# Mutating a nanobody against a DUF732 protein

The target was a DUF732 domain-containing protein from a Leptospiraceae bacterium.

Target sequence: MKSRTTAAGVVRRAMIALLLVASISCSGMGSDEAELFYAGPVVTRSQAKAMLRAGIAVNTQLCPENTNAGYWAIENDVPALLDDTHYDKHSIETCFIVLASASCGLNPDANQSVFLSLYKSLIRLCNPRSVRL

Starting nanobody (both chains are numbered sequentially, without an antibody scheme): QVQLQESGGGLVQAGGSLRLSCAASGSTSGIFQYDWDRQAPGKQRELVATILSSGSTFYADSVKGRFTISRDNAKNTVYLQMNSLKPEDTAVYYCNAVTSVDEYETLDYWGQGTQVTVSS

A model of the two together, with the target as the first chain:
């Protein structure tokens, strides 16, 4: 049986992604949850990369058929696509959600290059906005 | 080798409509994705719409609800229907076709672009 993501499935995946990010946090009650989500209006290149990589990693946990393309994108495409020094935080948060909730099995017979192209397209569509400081 | 030819650009008043076409020729059977990108003067190129061989479509937020990407496989042609055009949509629009080279590698083919100008 093929698994297809519905609108309800998209919301569920986004919520699961947020829970997984929170569960990665250390258990200290002294930790500021805002620090895990970058409280300011701007994030650095390395923070933006970490958020996009986390989004892809969540997607591969939810969609095993995307795993090899996800690992490739984490290692190759995210560094190449985020080469400015600072980014608008909201745009990066949008990209995290879009990547984490990407559909499983979008093209059932596709090789990994198709899923890789999808990740690249989703990053371009969610539009990580660089900020000059 | 794939060749792409865009057409349908021009001058239109705000609120108007245009339909862009991208005719693909050459080794087209390996294309699994078509994109429309645009680039305004002094701005970075942005992806506007994507259509996969499965028929799935994706849009940038700035055009969602106004633009529609579609495909005619018999003609090897991809369309971008642009409605409710705004001056902000003024740009050169580029067609892009994506083919698979191997498991993790793709190859992009680009057209020359077609100018769309939206006057206020």
């Amino acid at each position: 049986m093929k698994s297809r993501t519905t609108a309800a499935g998209v919301v569920r995946r986004a919520m699961i992604a947020l829970l997984l990010v929170a569960s990665i946090s250390c258990s200290g009650m002294g930790s500021d949850e805002a620090e895990l989500f970058y409280a300011g209006p701007v994030v650095t290149r390395s923070q933006a990369k970490a958020m996009l990589r986390a989004g892809i990693a969540v997607n591969t946990q939810l969609c095993p058929e995307n795993t090899n393309a996800g690992y490739w994108a984490i290692e190759n495409d995210v560094p190449a696509l985020l080469d400015d020094t600072h980014y608008d935080k909201h745009s990066i948060e949008t990209c995290f959600i879009v990547l984490a909730s990407a559909s499983c099995g979008l093209n059932p017979d596709a090789n990994q290059s198709v899923f890789l192209s999808l990740y690249k397209s989703l990053i371009r569509l969610c539009n990580p906005r660089s900020v000059r400081l | 080798q794939v060749q792409l030819q865009e057409s349908g650009g021009g001058l239109v008043q705000a609120g108007g409509s245009l339909r862009l076409s991208c005719a693909a020729s050459g080794s087209t059977s390996g294309i699994f994705q078509y994109d429309w990108d645009r680039q305004a003067p002094g701005k970075q190129r942005e992806l506007v719409a994507t259509i996969l061989s499965s028929g799935s479509t994706f849009y940038a937020d700035s055009v969602k609800g106004r633009f529609t990407i579609s495909r005619d496989n018999a003609k090897n042609t991809v369309y971008l229907q642009m409605n409710s055009l705004k001056p902000e949509d003024t740009a050169v629009y580029y067609c892009n076709a994506v083919t698979s080279v191997d498991e993790y590698e793709t190859l992009d083919y680009w057209g020359q672009g077609t100018q769309v100008t939206v006057s206020s």

Every structure and binding effect described here was computed, not measured.

1. S56L/F58L changed the nanobody's CDR2, where S56 had grazed target L106 and F58 had rested on target L118 and L122. Predicted affinity rose sharply, making this the best design so far. L56 now lay against target L106, and L58 against target L122 and L125. The pair probably covered this leucine-rich surface better, though neither mutation was tested alone.

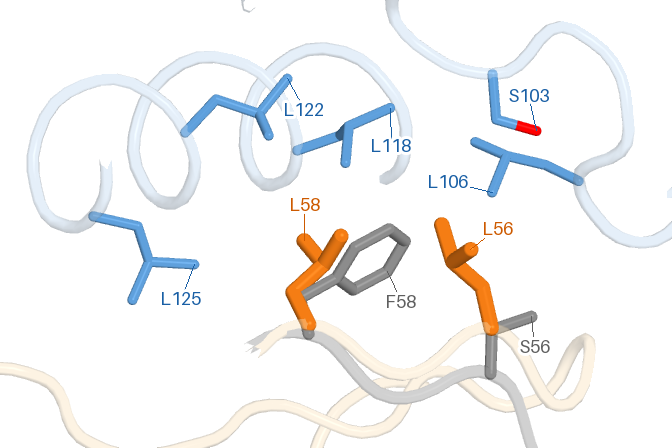
S56L/F58L near target L106, L118, L122 and L125, with old side chains gray, new ones orange and target residues blue. In every panel, a dashed line is a polar contact in that particular model; the description keeps to bonds found in a majority of the models.

2. L56S/L58F/V98R/S100P reversed those mutations and altered CDR3, where V98 had brushed target S117 and S100 had hydrogen-bonded to target N111 and S113. Predicted affinity fell. S56 had no lasting contact, and P100 lost the hydrogen bonds. R98 bonded to target S117 and S121 but approached target R124, so repulsion may have compounded the loss of the leucines.

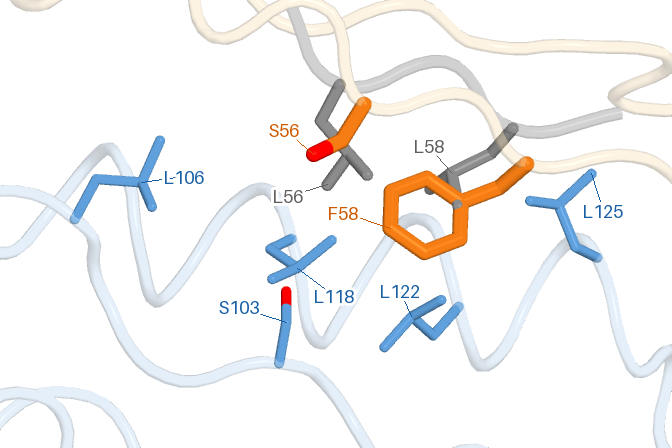
L56S/L58F near target L106, L118, L122 and L125.

3. D102N/T106S replaced D102, which had skimmed target N111 and S113, and T106, which had leaned on target S113. Predicted affinity held steady, and the mutations were not kept. Both new residues made only light contact. Nanobody E103 and Y104 gained packing with target N111 and L116 respectively, perhaps offsetting the lost hydrogen bond from nanobody S100 to target N111.

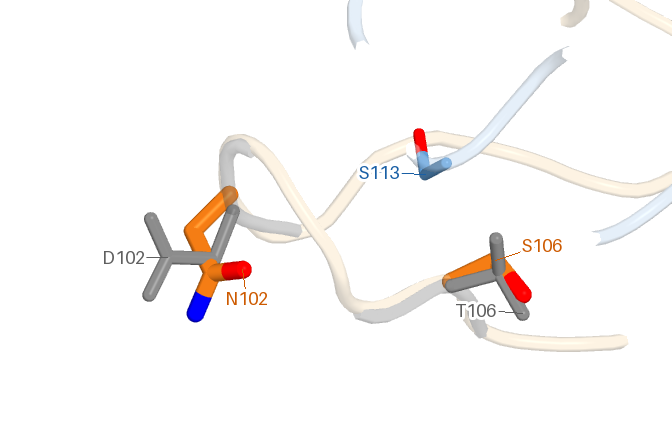
D102N/T106S beside target S113.

4. F32V/Y104R removed two rings: F32 in CDR1 had covered target V114 and S117, and Y104 had met target N68, W72 and Q112. Predicted affinity fell steeply. The variant could not be placed reliably, leaving its contacts unknown. Shrinking one side chain and charging the other may have weakened two patches at once.

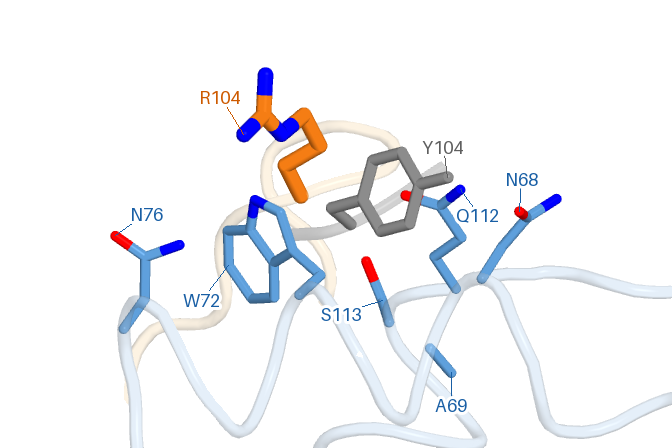
Y104R near target N68, W72 and Q112.

5. In L58N/D102M/E103V/E105R, L58 had sat against target L122 and L125, while E103 had formed backbone hydrogen bonds with target Q112 and S113. D102 and E105 had only grazed the area around target S113. A large fall in predicted affinity followed, with no trustworthy pose. Polar asparagine plausibly suited the target leucines poorly, although CDR3 also lost three acidic residues.

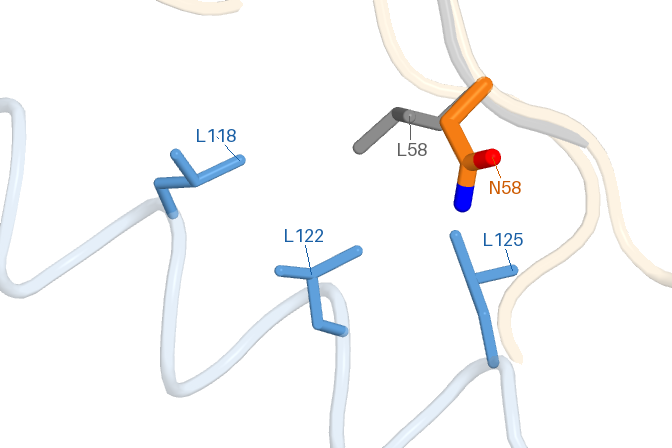
L58N, overlaid on the earlier design's pose, near target L118, L122 and L125.

6. F32Y/S54V/Y59L/T106I involved F32, over target V114 and S117, and T106, against target S113. S54 and Y59 had lightly touched target L106 and L125 respectively. Predicted affinity dropped heavily. The binding position was uncertain, so crowding by the added hydroxyl or the bulkier residues at 54 and 106 remained only a guess.

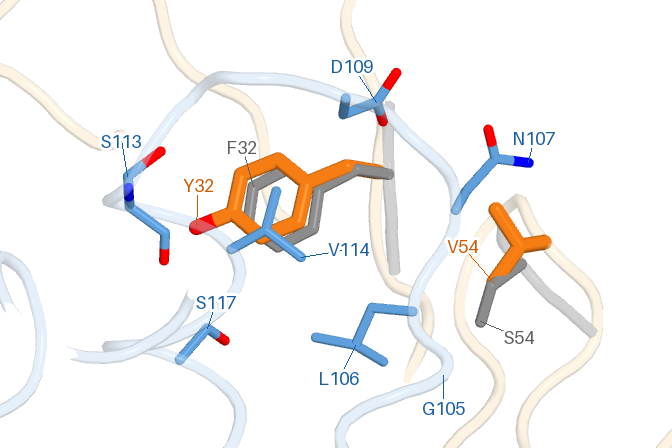
F32Y/S54V, overlaid on the earlier design's pose, near target L106, V114 and S117.

7. T50A/S54P/L56Y/L58R reworked CDR2. T50 had brushed target S121, S54 and L56 had contacted target L106, and L58 had met target L122 and L125. Predicted affinity ended far lower, and no dependable complex emerged. Arginine may have put a charge against nonpolar surface, while proline could have distorted the loop.

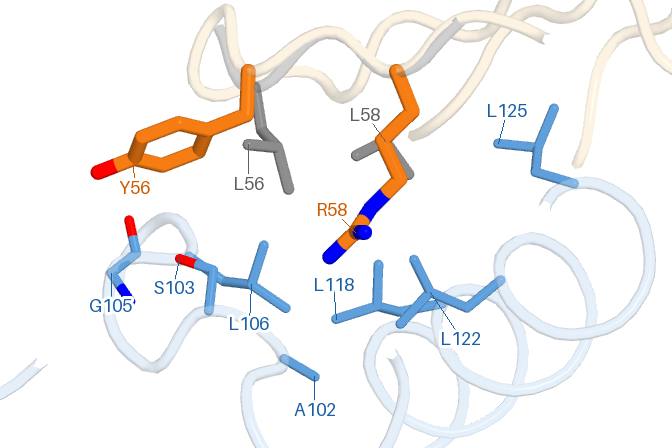
L56Y/L58R, overlaid on the earlier design's pose, near target L106, L122 and L125.

8. L52F/S100P/Y104N/E105S spanned two loops. L52 had rested on target L106, S100 had bonded to target N111 and S113, Y104 had met target N68, W72 and Q112, and E105 had grazed target S113. Predicted affinity rose, and this became the best design so far. F52 reached both target L106 and L118, while N104 stayed against target W72 and hydrogen-bonded to target Q112. P100 and S105 only brushed target S113. Wider hydrophobic coverage and the new bond may have outweighed the bonds lost at 100.

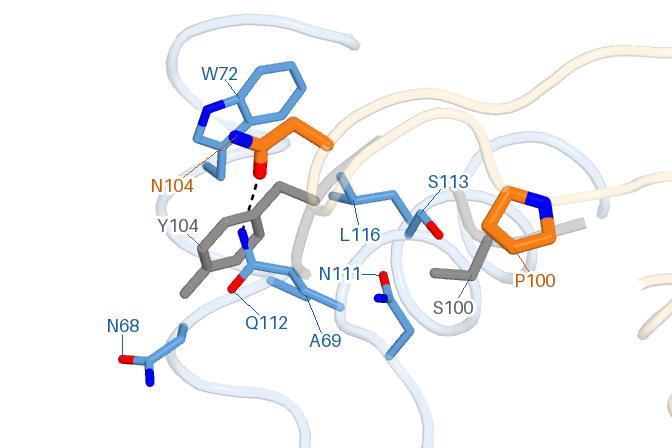
S100P/Y104N near target W72, N111, Q112 and S113.

9. L56I/Y59E/P100F/D102R replaced L56, which now lay against target S103, and three light contacts: Y59 with target L125, P100 with target S113, and D102 with target N111 and S113. Predicted affinity fell sharply. I56 met target L106 and F100 covered target N111, S113 and V114, but E59 remained marginal and R102 had no stable partner. Nanobody S54 lost its packing with target L106, E103 its backbone bond to target S113, and N104 its contact with target W72. The bulky F100 may have displaced CDR3.

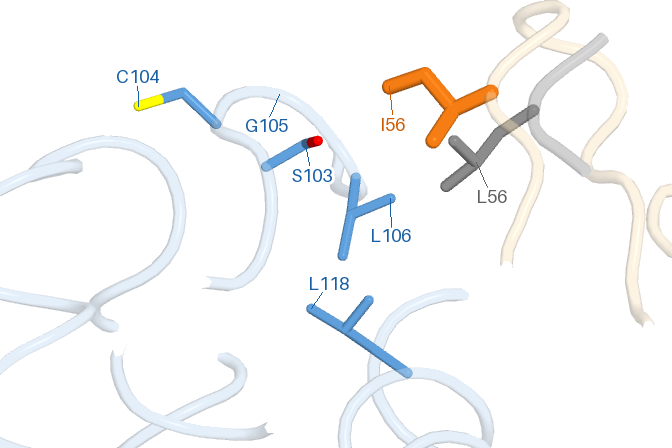
L56I near target S103, L106 and L118.

10. F52L/L58F/N104Y/S105D restored three starting residues and put an acid at 105. F52 had bridged target L106 and L118, L58 had met target L122 and L125, N104 had engaged target W72 and Q112, and S105 had skimmed target S113. The fall in predicted affinity was large. L52 only grazed target L118, and Y104 touched the same partners without the hydrogen bond. These losses probably mattered more than F58 adding target L118 or D105 brushing target S113.

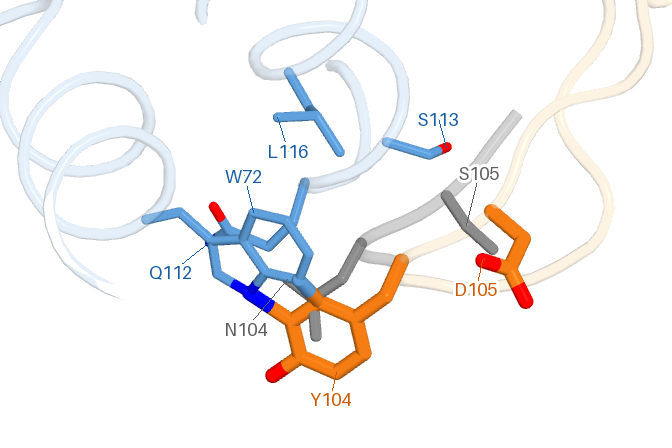
N104Y/S105D near target W72, Q112 and S113.

11. F52I/P100H exchanged the ring over target L106 and L118 and the proline grazing target S113. Predicted affinity dropped a long way. H100 hydrogen-bonded to target N111 and S113, but I52 scarcely reached either leucine. As in step 10, a smaller residue at 52 accompanied thinner packing, suggesting that the ring's reach mattered.

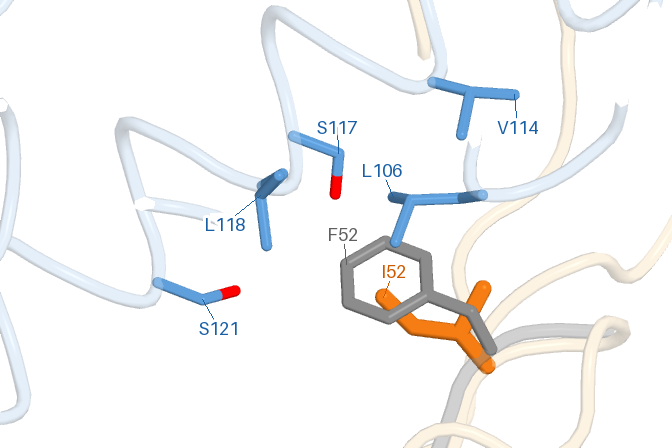
F52I near target L106 and L118.

12. F52I/E103L paired the same replacement over target L106 and L118 with a mutation of E103, whose backbone had bonded to target S113. Again predicted affinity fell steeply, this time without a credible pose. Losing the ring could have been enough, so the role of the glutamate side chain stayed unclear.

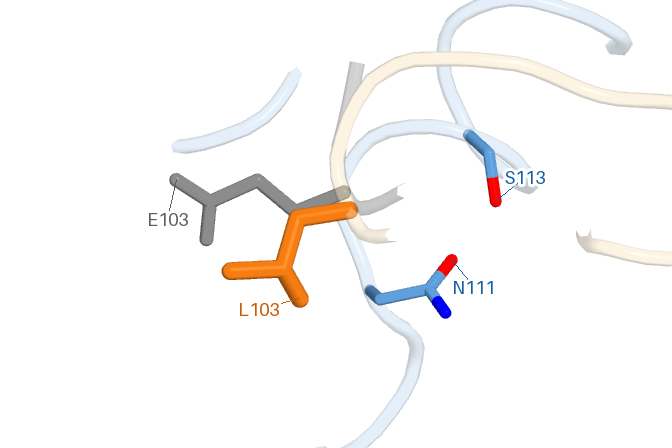
E103L near target N111 and S113.

13. L58F/S105H changed L58, against target L122 and L125, and S105, lightly touching target S113. Predicted affinity was essentially unchanged, and the step 8 design stayed. F58 traded target L125 for L118, H105 remained peripheral, and nanobody S54 lost its packing with target L106. Position 58 apparently accepted either hydrophobic residue, hinting that step 1 owed more to S56L.

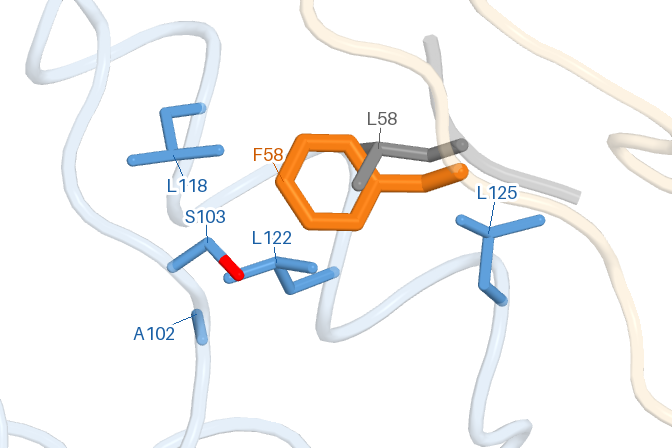
L58F near target L118, L122 and L125.

14. Before L56W/L58I/D102F/N104D, L56 had met target S103, L58 target L122 and L125, and N104 target W72 and Q112. D102 had skimmed target N111 and S113. Predicted affinity fell heavily, and the pose was unresolved. The large rings may not have fitted, and aspartate lacked asparagine's side-chain hydrogen-bond donor.

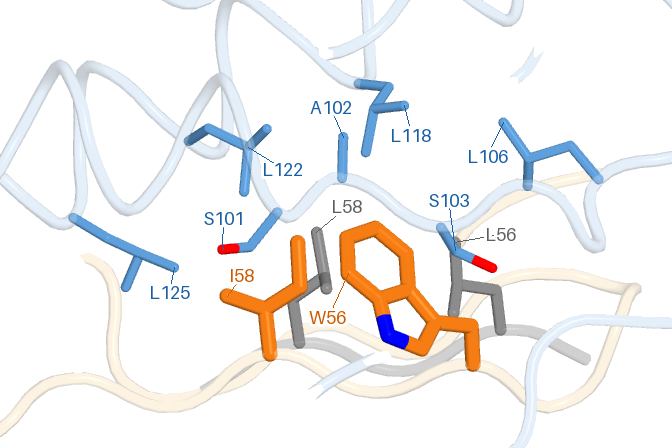
L56W/L58I near target S103, L106, L122 and L125.

15. F32K/Q33L/S54H/L56S replaced F32, over target V114 and S117, and Q33, hydrogen-bonded to target S117 and S121. S54 had bonded to the backbone of target G105 and touched target L106, while L56 had met target S103. Predicted affinity was much lower. No reliable placement was found, possibly because both loops gave up packing and polar contacts together.

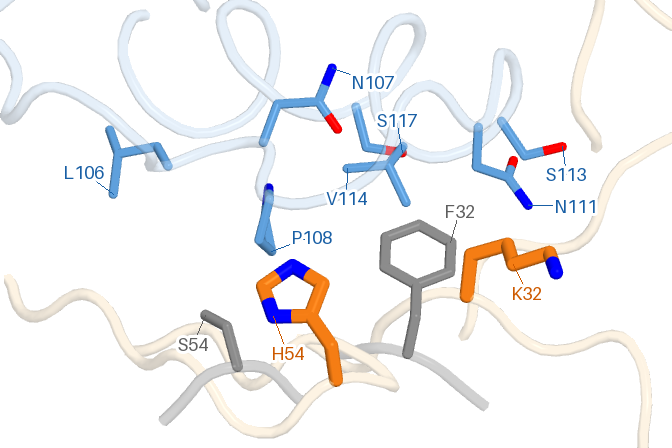
F32K/S54H near target L106, V114 and S117.

16. F32L/L58T/Y59N/S105D altered F32, on target V114 and S117, and L58, on target L122 and L125. Y59 and S105 had grazed target L125 and S113 respectively. Predicted affinity fell substantially, with no convincing pose. Smaller residues at 32 and 58 may have left hydrophobic surface uncovered.

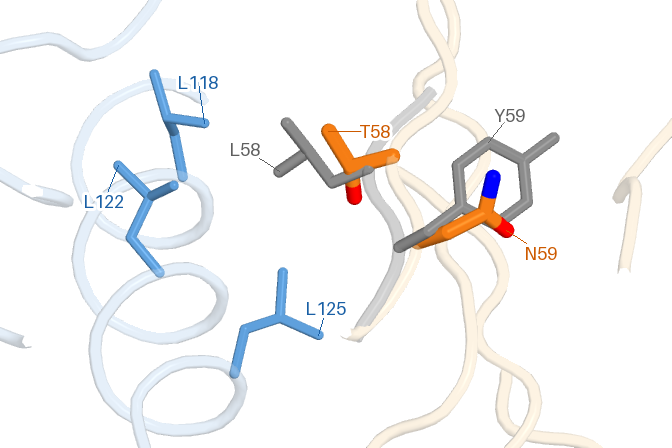
L58T/Y59N, overlaid on the earlier design's pose, near target L118, L122 and L125.

The best design overall came from step 8 and carried L52F/S56L/F58L/S100P/Y104N/E105S. Its predicted affinity was far above the starting nanobody's, and its modelled interface was moderately confident.

Final sequence: QVQLQESGGGLVQAGGSLRLSCAASGSTSGIFQYDWDRQAPGKQRELVATIFSSGLTLYADSVKGRFTISRDNAKNTVYLQMNSLKPEDTAVYYCNAVTPVDENSTLDYWGQGTQVTVSS

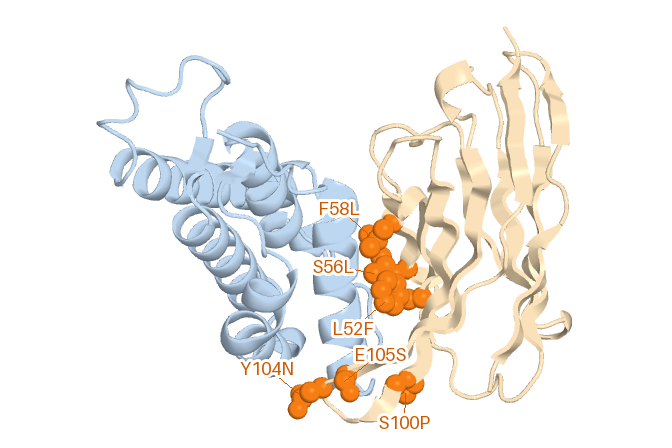
The final complex, with the target pale blue, the nanobody pale orange and side chains differing from the start as orange spheres.

The predictions favored hydrophobic coverage of target L106, L118, L122 and L125, with phenylalanine at nanobody position 52 and leucine or phenylalanine at 58. Leucine at 56, beside target S103, and phenylalanine at 32, over target V114 and S117, completed this packing. Nanobody framework L47 also met target S121, R124 and L125, and D37 formed a salt bridge with target R124, though neither was varied.

Around that core, the favored design used polar contacts: nanobody Q33 with target S117 and S121, S54 with the backbone of target G105, N104 with target Q112 beside W72, and the E103 backbone with target S113. Hydrogen bonds from position 100 appeared dispensable. The predictions argued against replacing F32, shrinking F52, putting polar or charged residues at 58, and adding bulk at 100 or 102. Because every step combined mutations, these preferences remained inferences.